Scientist: A glutamate sits on a helix among leucines and prolines at this site on phosphoglycolate phosphatase from Rhodospirillales. The binder is a nanobody, numbered sequentially along its chain.

The target sequence is: MTDAPSAALPRAVLFDLDGTLVDSAPGIAEVINHVLVPLGCPPLALAAVREMIGDGAPRLLERALAAHALALPPAEEDILLTRYLALLEASPPGPACLFPGATEVVSALAAEGVALGLCTNKPVAATRSALRALRLDDRFGVVLGGDSLSRRKPDPEPLLAALAELGRTVEGAVMIGDSTADIDAARAAGMASIAVRYGYSRKPVDGLGADLVIDRLSDLAGALRRLRFQRNR

The starting nanobody is: QVQLVESGGGLVQAGGSLRLSCAASGFTIDDSILAWYRQAPGKEREWVAAITWSGSYIKYADSVKGRFTISRDNAKNTVYLQMNSLKPEDTAVYYCYVLTLDEYWGQGTQVTVSA

Backbone model:
Amino acid sequence: MTDAPSAALPRAVLFDLDGTLVDSAPGIAEVINHVLVPLGCPPLALAAVREMIGDGAPRLLERALAAHALALPPAEEDILLTRYLALLEASPPGPACLFPGATEVVSALAAEGVALGLCTNKPVAATRSALRALRLDDRFGVVLGGDSLSRRKPDPEPLLAALAELGRTVEGAVMIGDSTADIDAARAAGMASIAVRYGYSRKPVDGLGADLVIDRLSDLAGALRRLRFQRNR
Amino acid sequence: QVQLVESGGGLVQAGGSLRLSCAASGFTIDDSILAWYRQAPGKEREWVAAITWSGSYIKYADSVKGRFTISRDNAKNTVYLQMNSLKPEDTAVYYCYVLTLDEYWGQGTQVTVSA
């Protein structure tokens, strides 16, 4: 029986960061509460903050303020956002925050010649700080944050831009993510997708419309080989 | 060197007033969240009041609302807490808190309100 391993792996894989490779919710909760508690807001619970992640820092701040029924003038909200972003960059997650298998799967795919990109709605400065602290800063041929382009996920632009920088097309590319933003971006780009079940999705993961769902990153390489690359050409 | 120094505490009769000051040195308060906390004996530190950068948002703990007024003077690099109609339950060490990229705490100043 002959295995066709080269046909089973994509030419490119794009990863989300928060909720996919790194369990960043505790650190994000610490930073958002750090700026809100001095304003008289009780700390938001980790479970609540987990549901606020995935749509970029302005949207996270909006949700956090809404949870406290707190209305700030727009200029004050902008200053608060700027402060939150600076603290987030200064407080990167440590290696203990990696989901099991994250480093291993990134290394294994690179060793197979798969082009790797990171596409996150996390601001790019905080993303680079996180990747350095996680010792993943040299593992991606492209890194795009939520402020790298004029549009962010679920718009397909970041995925298409990342593939262009890698010298790849959507043919044979797969997006790996945890939430609606990731899967909708992949669908809009015409790109295959895999969702992880352990992330921060507010909706049931099986209903997101990903091509496959996996329970752990150690299953990712096998899942990638199971994709038939439903290319429409 | 970065410092926050509170002053203006002391002993006062119930119904009296005190004005606390917190002077910052080594940084400017222009772009800081400013707050006051207090800690009564045997209790956890509790939030009292906050004021944002421009002063356009001010919030008070329910226990002090209507009696205390927080303010800032950016030119003097100082935050204030005017405490009126003081009650024995206001007895505590009062701490100035300033949040920039770092957080800074003052040393505390004792306020004692006698019945």
């Amino acid at each position: 029986m002959t295995d066709a391993p080269s046909a089973a792996l994509p030419r490119a894989v794009l990863f989300d960061l928060d909720g996919t490779l790194v369990d960043s919710a505790p650190g994000i909760a610490e930073v958002i509460n750090h700026v809100l508690v001095p304003l008289g807001c009780p700390p938001l619970a980790l479970a609540a903050v987990r549901e606020m992640i995935g749509d970029g820092a302005p949207r996270l701040l909006e949700r956090a303020l809404a949870a406290h029924a707190l209305a700030l003038p727009p200029a004050e909200e902008d200053i608060l956002l700027t402060r939150y972003l600076a603290l987030l960059e200064a407080s990167p997650p440590g290696p203990a925050c990696l989901f099991p298998g994250a480093t291993e799967v990134v290394s294994a795919l690179a060793a197979e010649g798969v082009a790797l990109g990171l596409c996150t709605n996390k601001p790019v400065a905080a993303t680079r700080s996180a990747l350095r602290a996680l010792r993943l800063d040299d593992r991606f041929g492209v890194v795009l944050g939520g402020d790298s382009l004029s549009r962010r996920k679920p718009d397909p632009e970041p995925l298409l831009a990342a593939l262009a920088e890698l010298g790849r097309t959507v043919e044979g590319a797969v997006m790996i993510g945890d939430s609606t933003a990731d899967i909708d971006a992949a669908r809009a780009a015409g790109m295959a997708s895999i969702a992880v079940r352990y992330g921060y999705s507010r909706k049931p993961v099986d209903g997101l419309g990903a091509d496959l769902v996996i329970d752990r990153l150690s299953d990712l390489a096998g899942a990638l080989r199971r994709l038939r690359f439903q290319r429409n050409r | 060197q970065v410092q926050l120094v509170e002053s203006g505490g002391g002993l006062v009769q119930a119904g009296g007033s005190l004005r606390l000051s917190c002077a910052a040195s080594g940084f400017t308060i222009d772009d800081s969240i400013l707050a006051w906390y207090r800690q009564a004996p045997g209790k956890e530190r509790e939030w009292v009041a906050a004021i944002t950068w421009s002063g356009s948002y001010i919030k008070y703990a329910d226990s002090v609302k209507g009696r205390f007024t927080i303010s800032r003077d950016n030119a003097k690099n100082t935050v204030y807490l005017q405490m009126n109609s003081l009650k024995p339950e206001d007895t505590a060490v009062y701490y100035c808190y300033v949040l920039t990229l770092d957080e800074y705490w003052g040393q505390g100043t004792q306020v004692t309100v006698s019945a």

Colleague: Every structure and outcome here is a prediction, with no measured affinity behind it.

Scientist: Take Thr52Lys/Glu103Tyr. The binder's Thr52, in CDR2, hydrogen-bonds to that glutamate, target Glu76, and Glu103, in CDR3, lies against target His34. What happens?

Colleague: The design is computed to be strongly unfavorable. No reliable pose emerges, so contacts cannot explain it. We keep the starting nanobody.

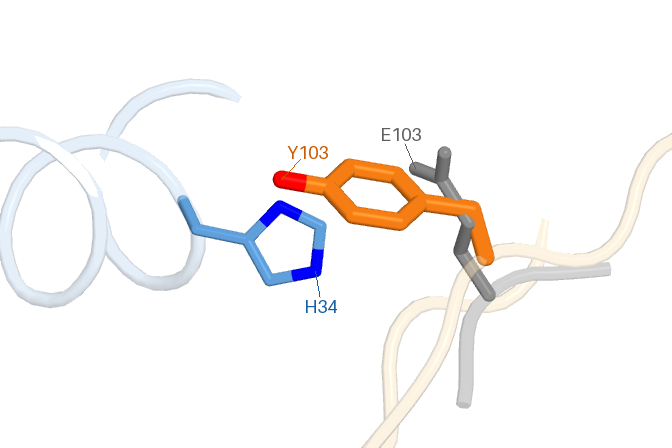
Glu103Tyr overlaid near target His34, with the old side chain gray, the new one orange and target residues blue. Each close-up shows one of several predicted models, with close polar atoms joined by dashes; the text follows the consensus of the predictions, so the two can differ.

Scientist: What about Thr100Ser/Leu101Pro in CDR3? Thr100 grazes target Arg83 and Leu87, while Leu101 rests on target Ala86.

Colleague: This pair is computed to be favorable and becomes the best design so far. Pro101 packs against target Ile79 and Thr82, and Ser100 only brushes Ile79. Binder Leu99 gains target Ile79 and Arg83, binder Glu103 moves from His34 to Arg83, and binder Asp31 loses its backbone bond to Arg83. Proline may stiffen the loop against the helix, though the two mutations share the credit.

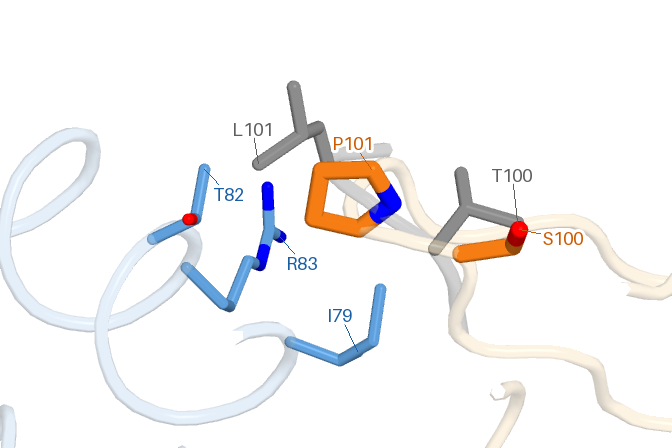
Thr100Ser/Leu101Pro overlaid beside target Ile79, Thr82 and Arg83.

Scientist: Building on that, consider Ser54Trp/Tyr57Ile in CDR2. Ser54 hydrogen-bonds to target Glu76 through both backbone and side chain. Tyr57 bonds to the backbone of target Leu39 and packs on Leu39, Leu70 and Leu72.

Colleague: That is computed to be very unfavorable. Trp54 keeps only the backbone bond, and Ile57 reaches only target Leu72. The pose shifts, pulling binder Leu99 and Pro101 off target Ile79. The bulky indole may fit poorly where a small hydroxyl sat.

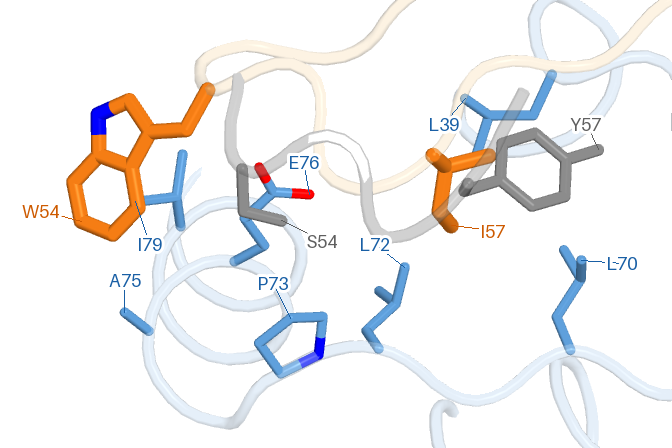
Ser54Trp/Tyr57Ile with target Leu39, Leu70, Leu72 and Glu76.

Scientist: And Asp31Gly/Tyr57Ile? Asp31, in CDR1, lies against target Ala75 and Ile79, and Tyr57 covers the three target leucines.

Colleague: It is computed to be about neutral, so we keep the best design so far. Gly31 makes little contact, Ile57 holds target Leu70 and Leu72, and binder Lys59 switches its backbone partner from target Gly40 to Leu39. Since Ile57 is tolerated here, Trp54 looks like the main problem in the previous design.

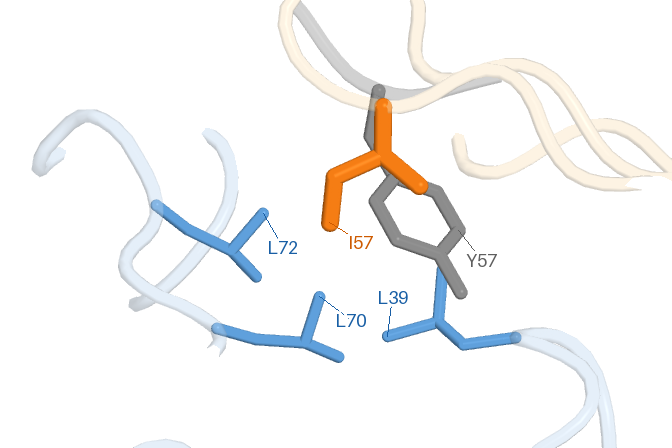
Tyr57Ile beside target Leu39, Leu70 and Leu72.

Scientist: Suppose we make Ser54Asn/Pro101Asn, replacing the serine bonded to target Glu76 and the proline on target Ile79 and Thr82.

Colleague: The result is computed to be unfavorable. Asn54 finds no lasting contact, Asn101 merely skims target Arg83, Ala86 and Leu87, and binder Leu99 leaves Ile79. Both loops lose contacts, so either mutation could be responsible.

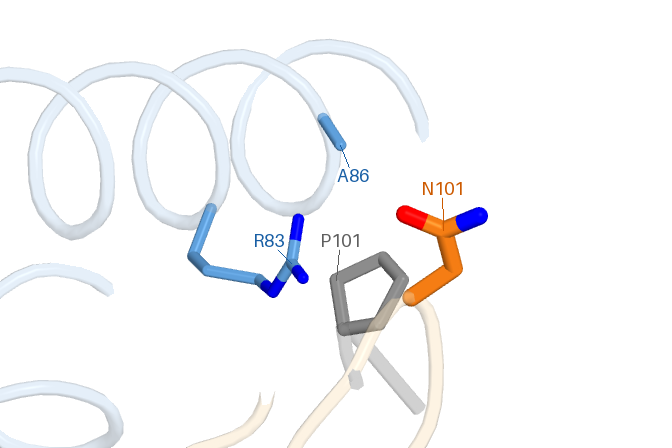
Pro101Asn overlaid near target Arg83 and Ala86.

Scientist: How does Ser56Thr/Pro101Gly fare? Ser56, in CDR2, touches target Pro73, and Pro101 sits on target Ile79 and Thr82.

Colleague: It is computed to be unfavorable, although Thr56 gains a hydrogen bond to target Glu76 and binder Ile33 reaches target Ile79 and Leu80. Gly101 hardly touches target Arg83. Losing proline's packing and rigidity may outweigh those gains.

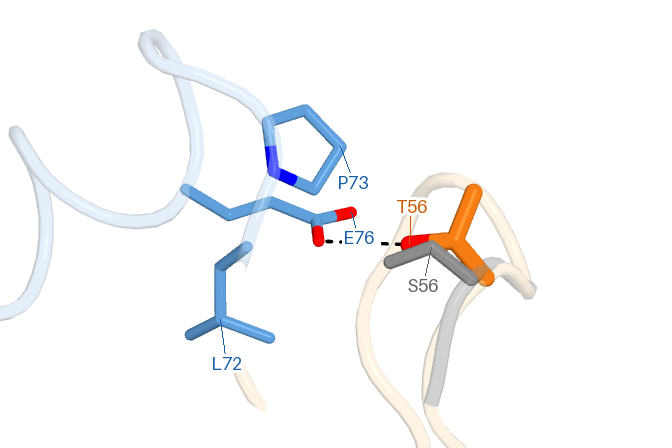
Ser56Thr with target Leu72, Pro73 and Glu76.

Scientist: Next is Ile33Thr/Ser54Thr. Ile33, in CDR1, packs on target Pro38 and Leu39, and Ser54 has its two bonds to target Glu76.

Colleague: These mutations are computed to be strongly unfavorable. Thr33 loses Pro38, Thr54 keeps the side-chain bond but not the backbone one, and binder Leu99 and Pro101 come off target Ile79. A smaller, polar residue probably covers the Pro38 and Leu39 patch poorly, and branching at 54 may disturb the loop.

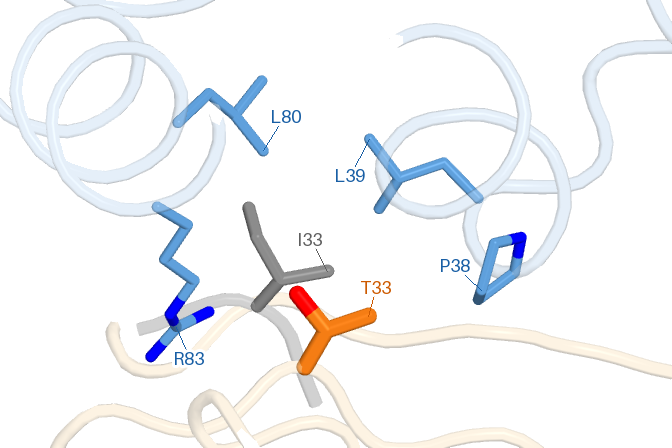
Ile33Thr near target Pro38, Leu39, Leu80 and Arg83.

Scientist: What of Tyr57Phe/Lys59Glu? In CDR2, Tyr57 bonds to the backbone of target Leu39, and Lys59 to that of target Gly40.

Colleague: That design is computed to be highly unfavorable. Phe57 still covers the three leucines, but both hydrogen bonds vanish. Glutamate cannot donate to a backbone carbonyl as lysine can. Ile57 also lacks a hydroxyl and is tolerated in one design, so I suspect Glu59 more.

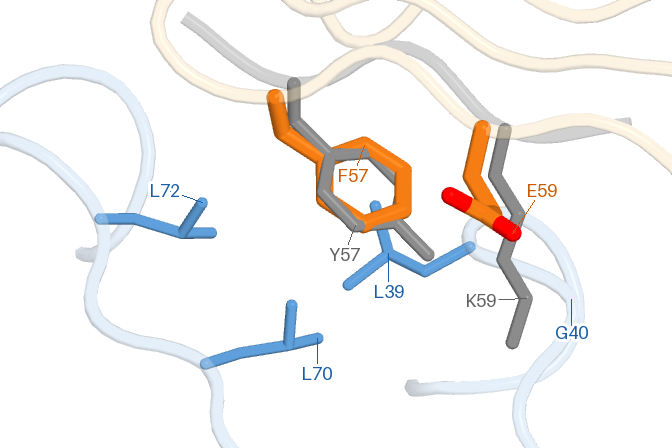
Tyr57Phe/Lys59Glu with target Leu39, Gly40, Leu70 and Leu72.

Scientist: And Asp31Ser/Tyr57Trp, with Asp31 starting on target Ala75 and Ile79, and Tyr57 on the target leucines?

Colleague: The pair is computed to be unfavorable. Ser31 just grazes Ile79, and Trp57 packs on all three leucines without bonding to Leu39. Asp31Gly/Tyr57Ile gives up similar contacts at no clear cost, so these losses don't fully explain the outcome.

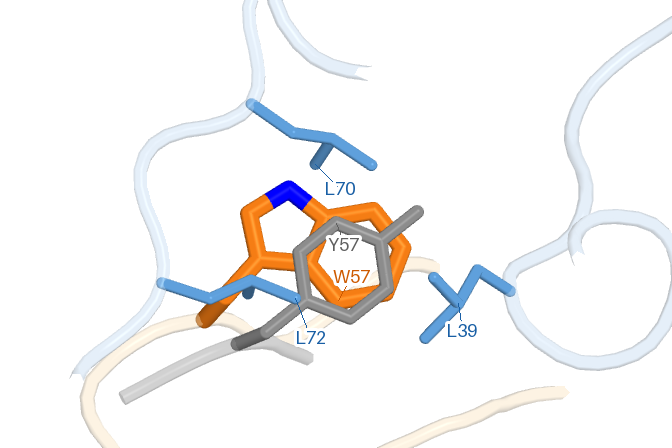
Tyr57Trp against target Leu39, Leu70 and Leu72.

Scientist: Consider Trp53Phe/Pro101Leu. Trp53, in CDR2, only brushes target Glu76, while Pro101 contacts target Ile79 and Thr82.

Colleague: This is computed to be unfavorable. Phe53 gains packing on Glu76 and Ile79 and a backbone bond to Glu76, but Leu101 holds only Thr82. As with asparagine and glycine, position 101 loses Ile79, which suggests proline's shape matters more than hydrophobicity alone.

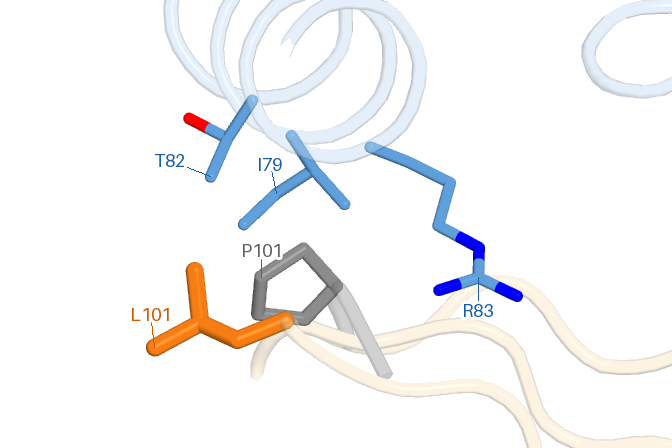
Pro101Leu beside target Ile79, Thr82 and Arg83.

Scientist: What does Asp31Asn/Ser54Asp do? Asp31 touches target Ala75 and Ile79, and Ser54 bonds to target Glu76.

Colleague: It is computed to be unfavorable. Asn31 keeps only Ala75, and Asp54 trades both hydrogen bonds for a negative charge close to Glu76. Repulsion between the carboxylates is the likely cost.

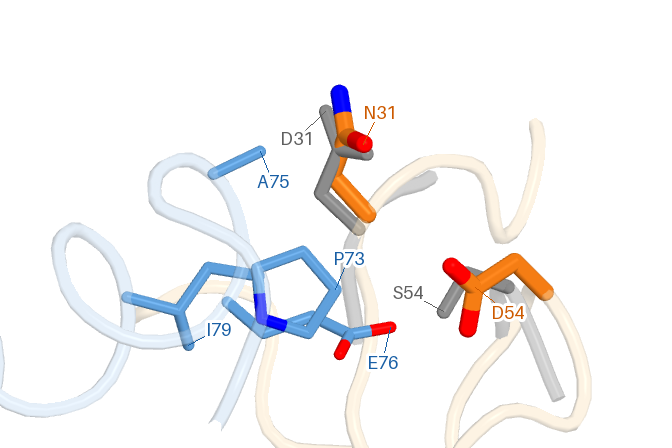
Asp31Asn/Ser54Asp with target Pro73, Ala75, Glu76 and Ile79.

Scientist: Then Thr52Tyr/Ser54Gly? In the best design so far, Thr52 packs against target Glu76, beside the bonds from Ser54.

Colleague: The change is computed to be very unfavorable. Tyr52 reaches over to target Leu39 and Leu72, bonding to the Leu39 backbone, while binder Tyr57 loses Leu72 and binder Ser56 loses target Pro73. Gly54 keeps only the backbone bond. The new ring may crowd its neighbors, and the serine hydroxyl is gone too.

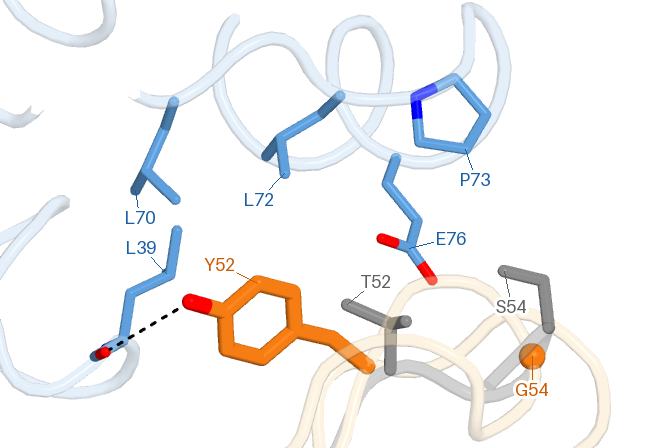
Thr52Tyr/Ser54Gly with target Leu39, Leu72, Pro73 and Glu76.

Scientist: How about Asp30Ser/Thr52Ile? Asp30, in CDR1, has no stable target contact, and Thr52 lies on target Glu76.

Colleague: This one is computed to be roughly neutral and isn't carried forward. Ser30 stays clear of the target, and Ile52 still packs on Glu76. Binder Trp53 gains a hydrogen bond to Glu76 as Ser54 loses its backbone one. Position 52 seems to accept a compact, branched side chain with or without a hydroxyl.

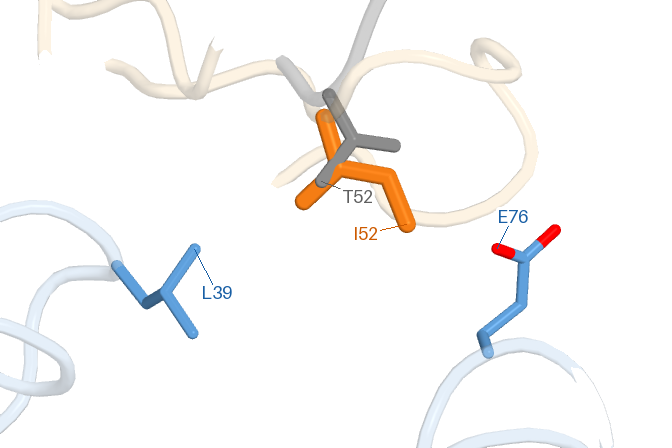
Thr52Ile overlaid near target Leu39 and Glu76.

Scientist: Take Ser54Asp/Tyr97Asn. Ser54 bonds to target Glu76, and Tyr97, in CDR3, packs on target Pro38.

Colleague: It is computed to be strongly unfavorable, and the binder has no dependable pose. Asp54 may again repel Glu76. The larger drop than with Asp31Asn/Ser54Asp hints that losing the ring at 97 also hurts.

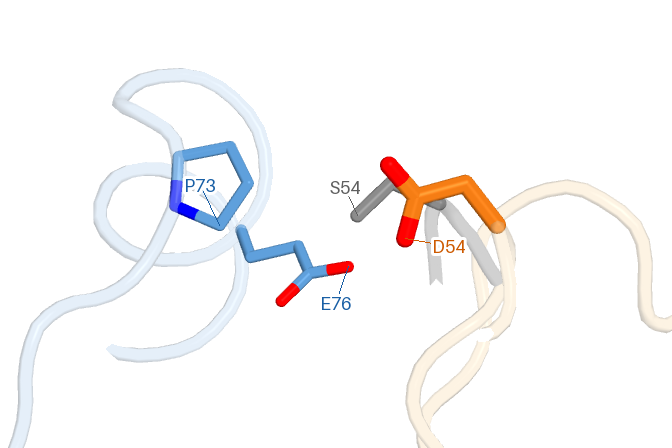
Ser54Asp near target Pro73 and Glu76.

Scientist: And Asp31Asn/Tyr97Phe, where Asp31 meets target Ala75 and Ile79, and Tyr97 meets target Pro38?

Colleague: That pair is computed to be favorable, making it the best design so far. Asn31 and Phe97 keep the same partners, so contacts don't explain the gain. Removing a negative charge near target Glu76 could help, as could a less polar ring on Pro38, but neither mutation is tested alone.

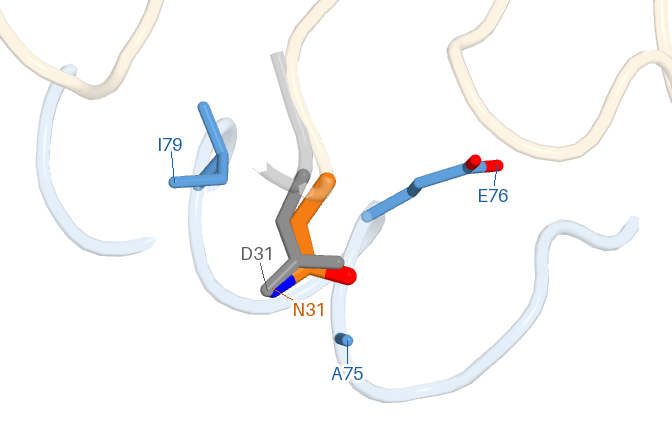
Asp31Asn with target Ala75, Glu76 and Ile79.

Scientist: From there, what about Ser54Glu/Phe97Arg? Ser54 still bonds to target Glu76, and Phe97 rests on target Pro38.

Colleague: The design is computed to be highly unfavorable, with no trustworthy pose. Plausibly Glu54 repels Glu76, while a charged arginine replaces the ring poorly against a nonpolar proline.

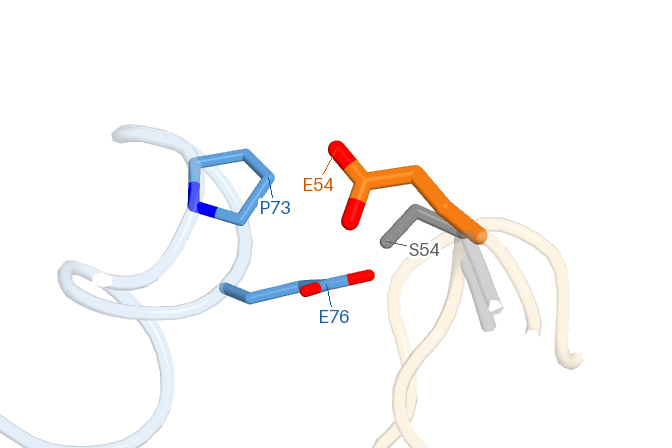
Ser54Glu overlaid near target Pro73 and Glu76.

Scientist: And Asn31Glu/Ile33Leu? Asn31 lies on target Ala75 and Ile79, and Ile33 on target Pro38 and Leu39.

Colleague: Together they are computed to be very unfavorable. Leu33 keeps both partners, but Glu31 scarcely reaches Ile79, and binder Pro101 loses that residue. A longer acidic side chain may sit badly near target Glu76, though leucine's different branching could also contribute.

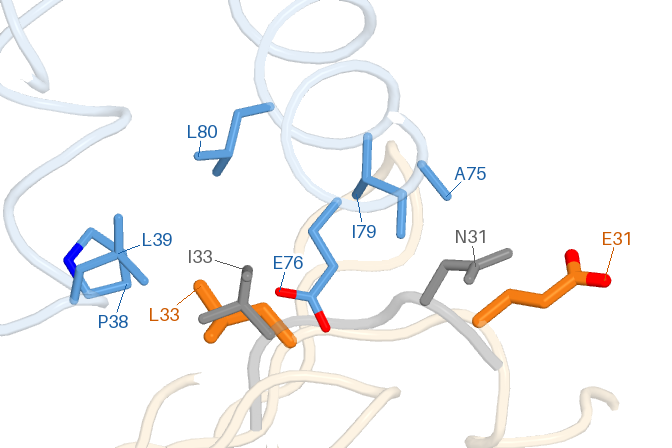
Asn31Glu/Ile33Leu with target Pro38, Leu39, Ala75, Glu76 and Ile79.

Scientist: Which design is best overall?

Colleague: The one carrying Asp31Asn/Tyr97Phe/Thr100Ser/Leu101Pro. It is computed to be much more favorable than the start, with moderate confidence in its modelled interface.

Its sequence is: QVQLVESGGGLVQAGGSLRLSCAASGFTIDNSILAWYRQAPGKEREWVAAITWSGSYIKYADSVKGRFTISRDNAKNTVYLQMNSLKPEDTAVYYCFVLSPDEYWGQGTQVTVSA

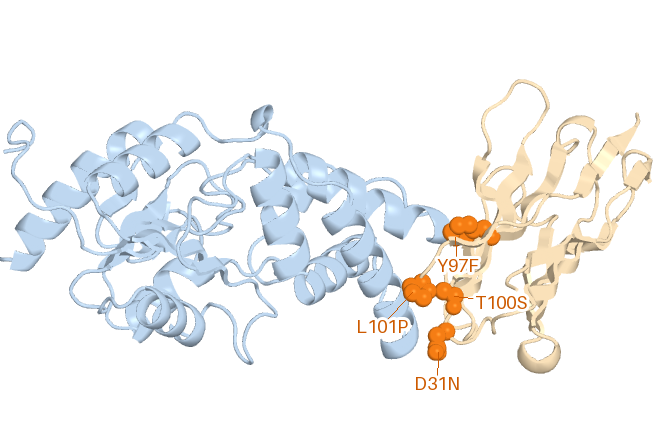
The final complex, with the target pale blue, the binder pale orange and the side chains that differ from the start as orange spheres.

Scientist: So what does this target want from a binder?

Colleague: The predictions favor a small hydrogen-bond donor facing target Glu76, namely binder Ser54, with a compact threonine or isoleucine at 52. They favor nonpolar cover for target Pro38 and Leu39, supplied by binder Ile33, Phe97 and the framework's Trp47. Binder Tyr57 lies on the target leucines, and it and Lys59 bond to the target backbone at Leu39 and Gly40.

Along the helix, they favor binder Pro101 and Leu99 against target Ile79, with neutral Asn31 nearby and Glu103 forming a salt bridge to target Arg83. They disfavor acidic residues at binder positions 54 and 59, glutamate at 31, large side chains at 52 and 54, polar replacements at 33 and 97, and the loss of Pro101. Because the mutations come in pairs, each preference for a single position remains an inference.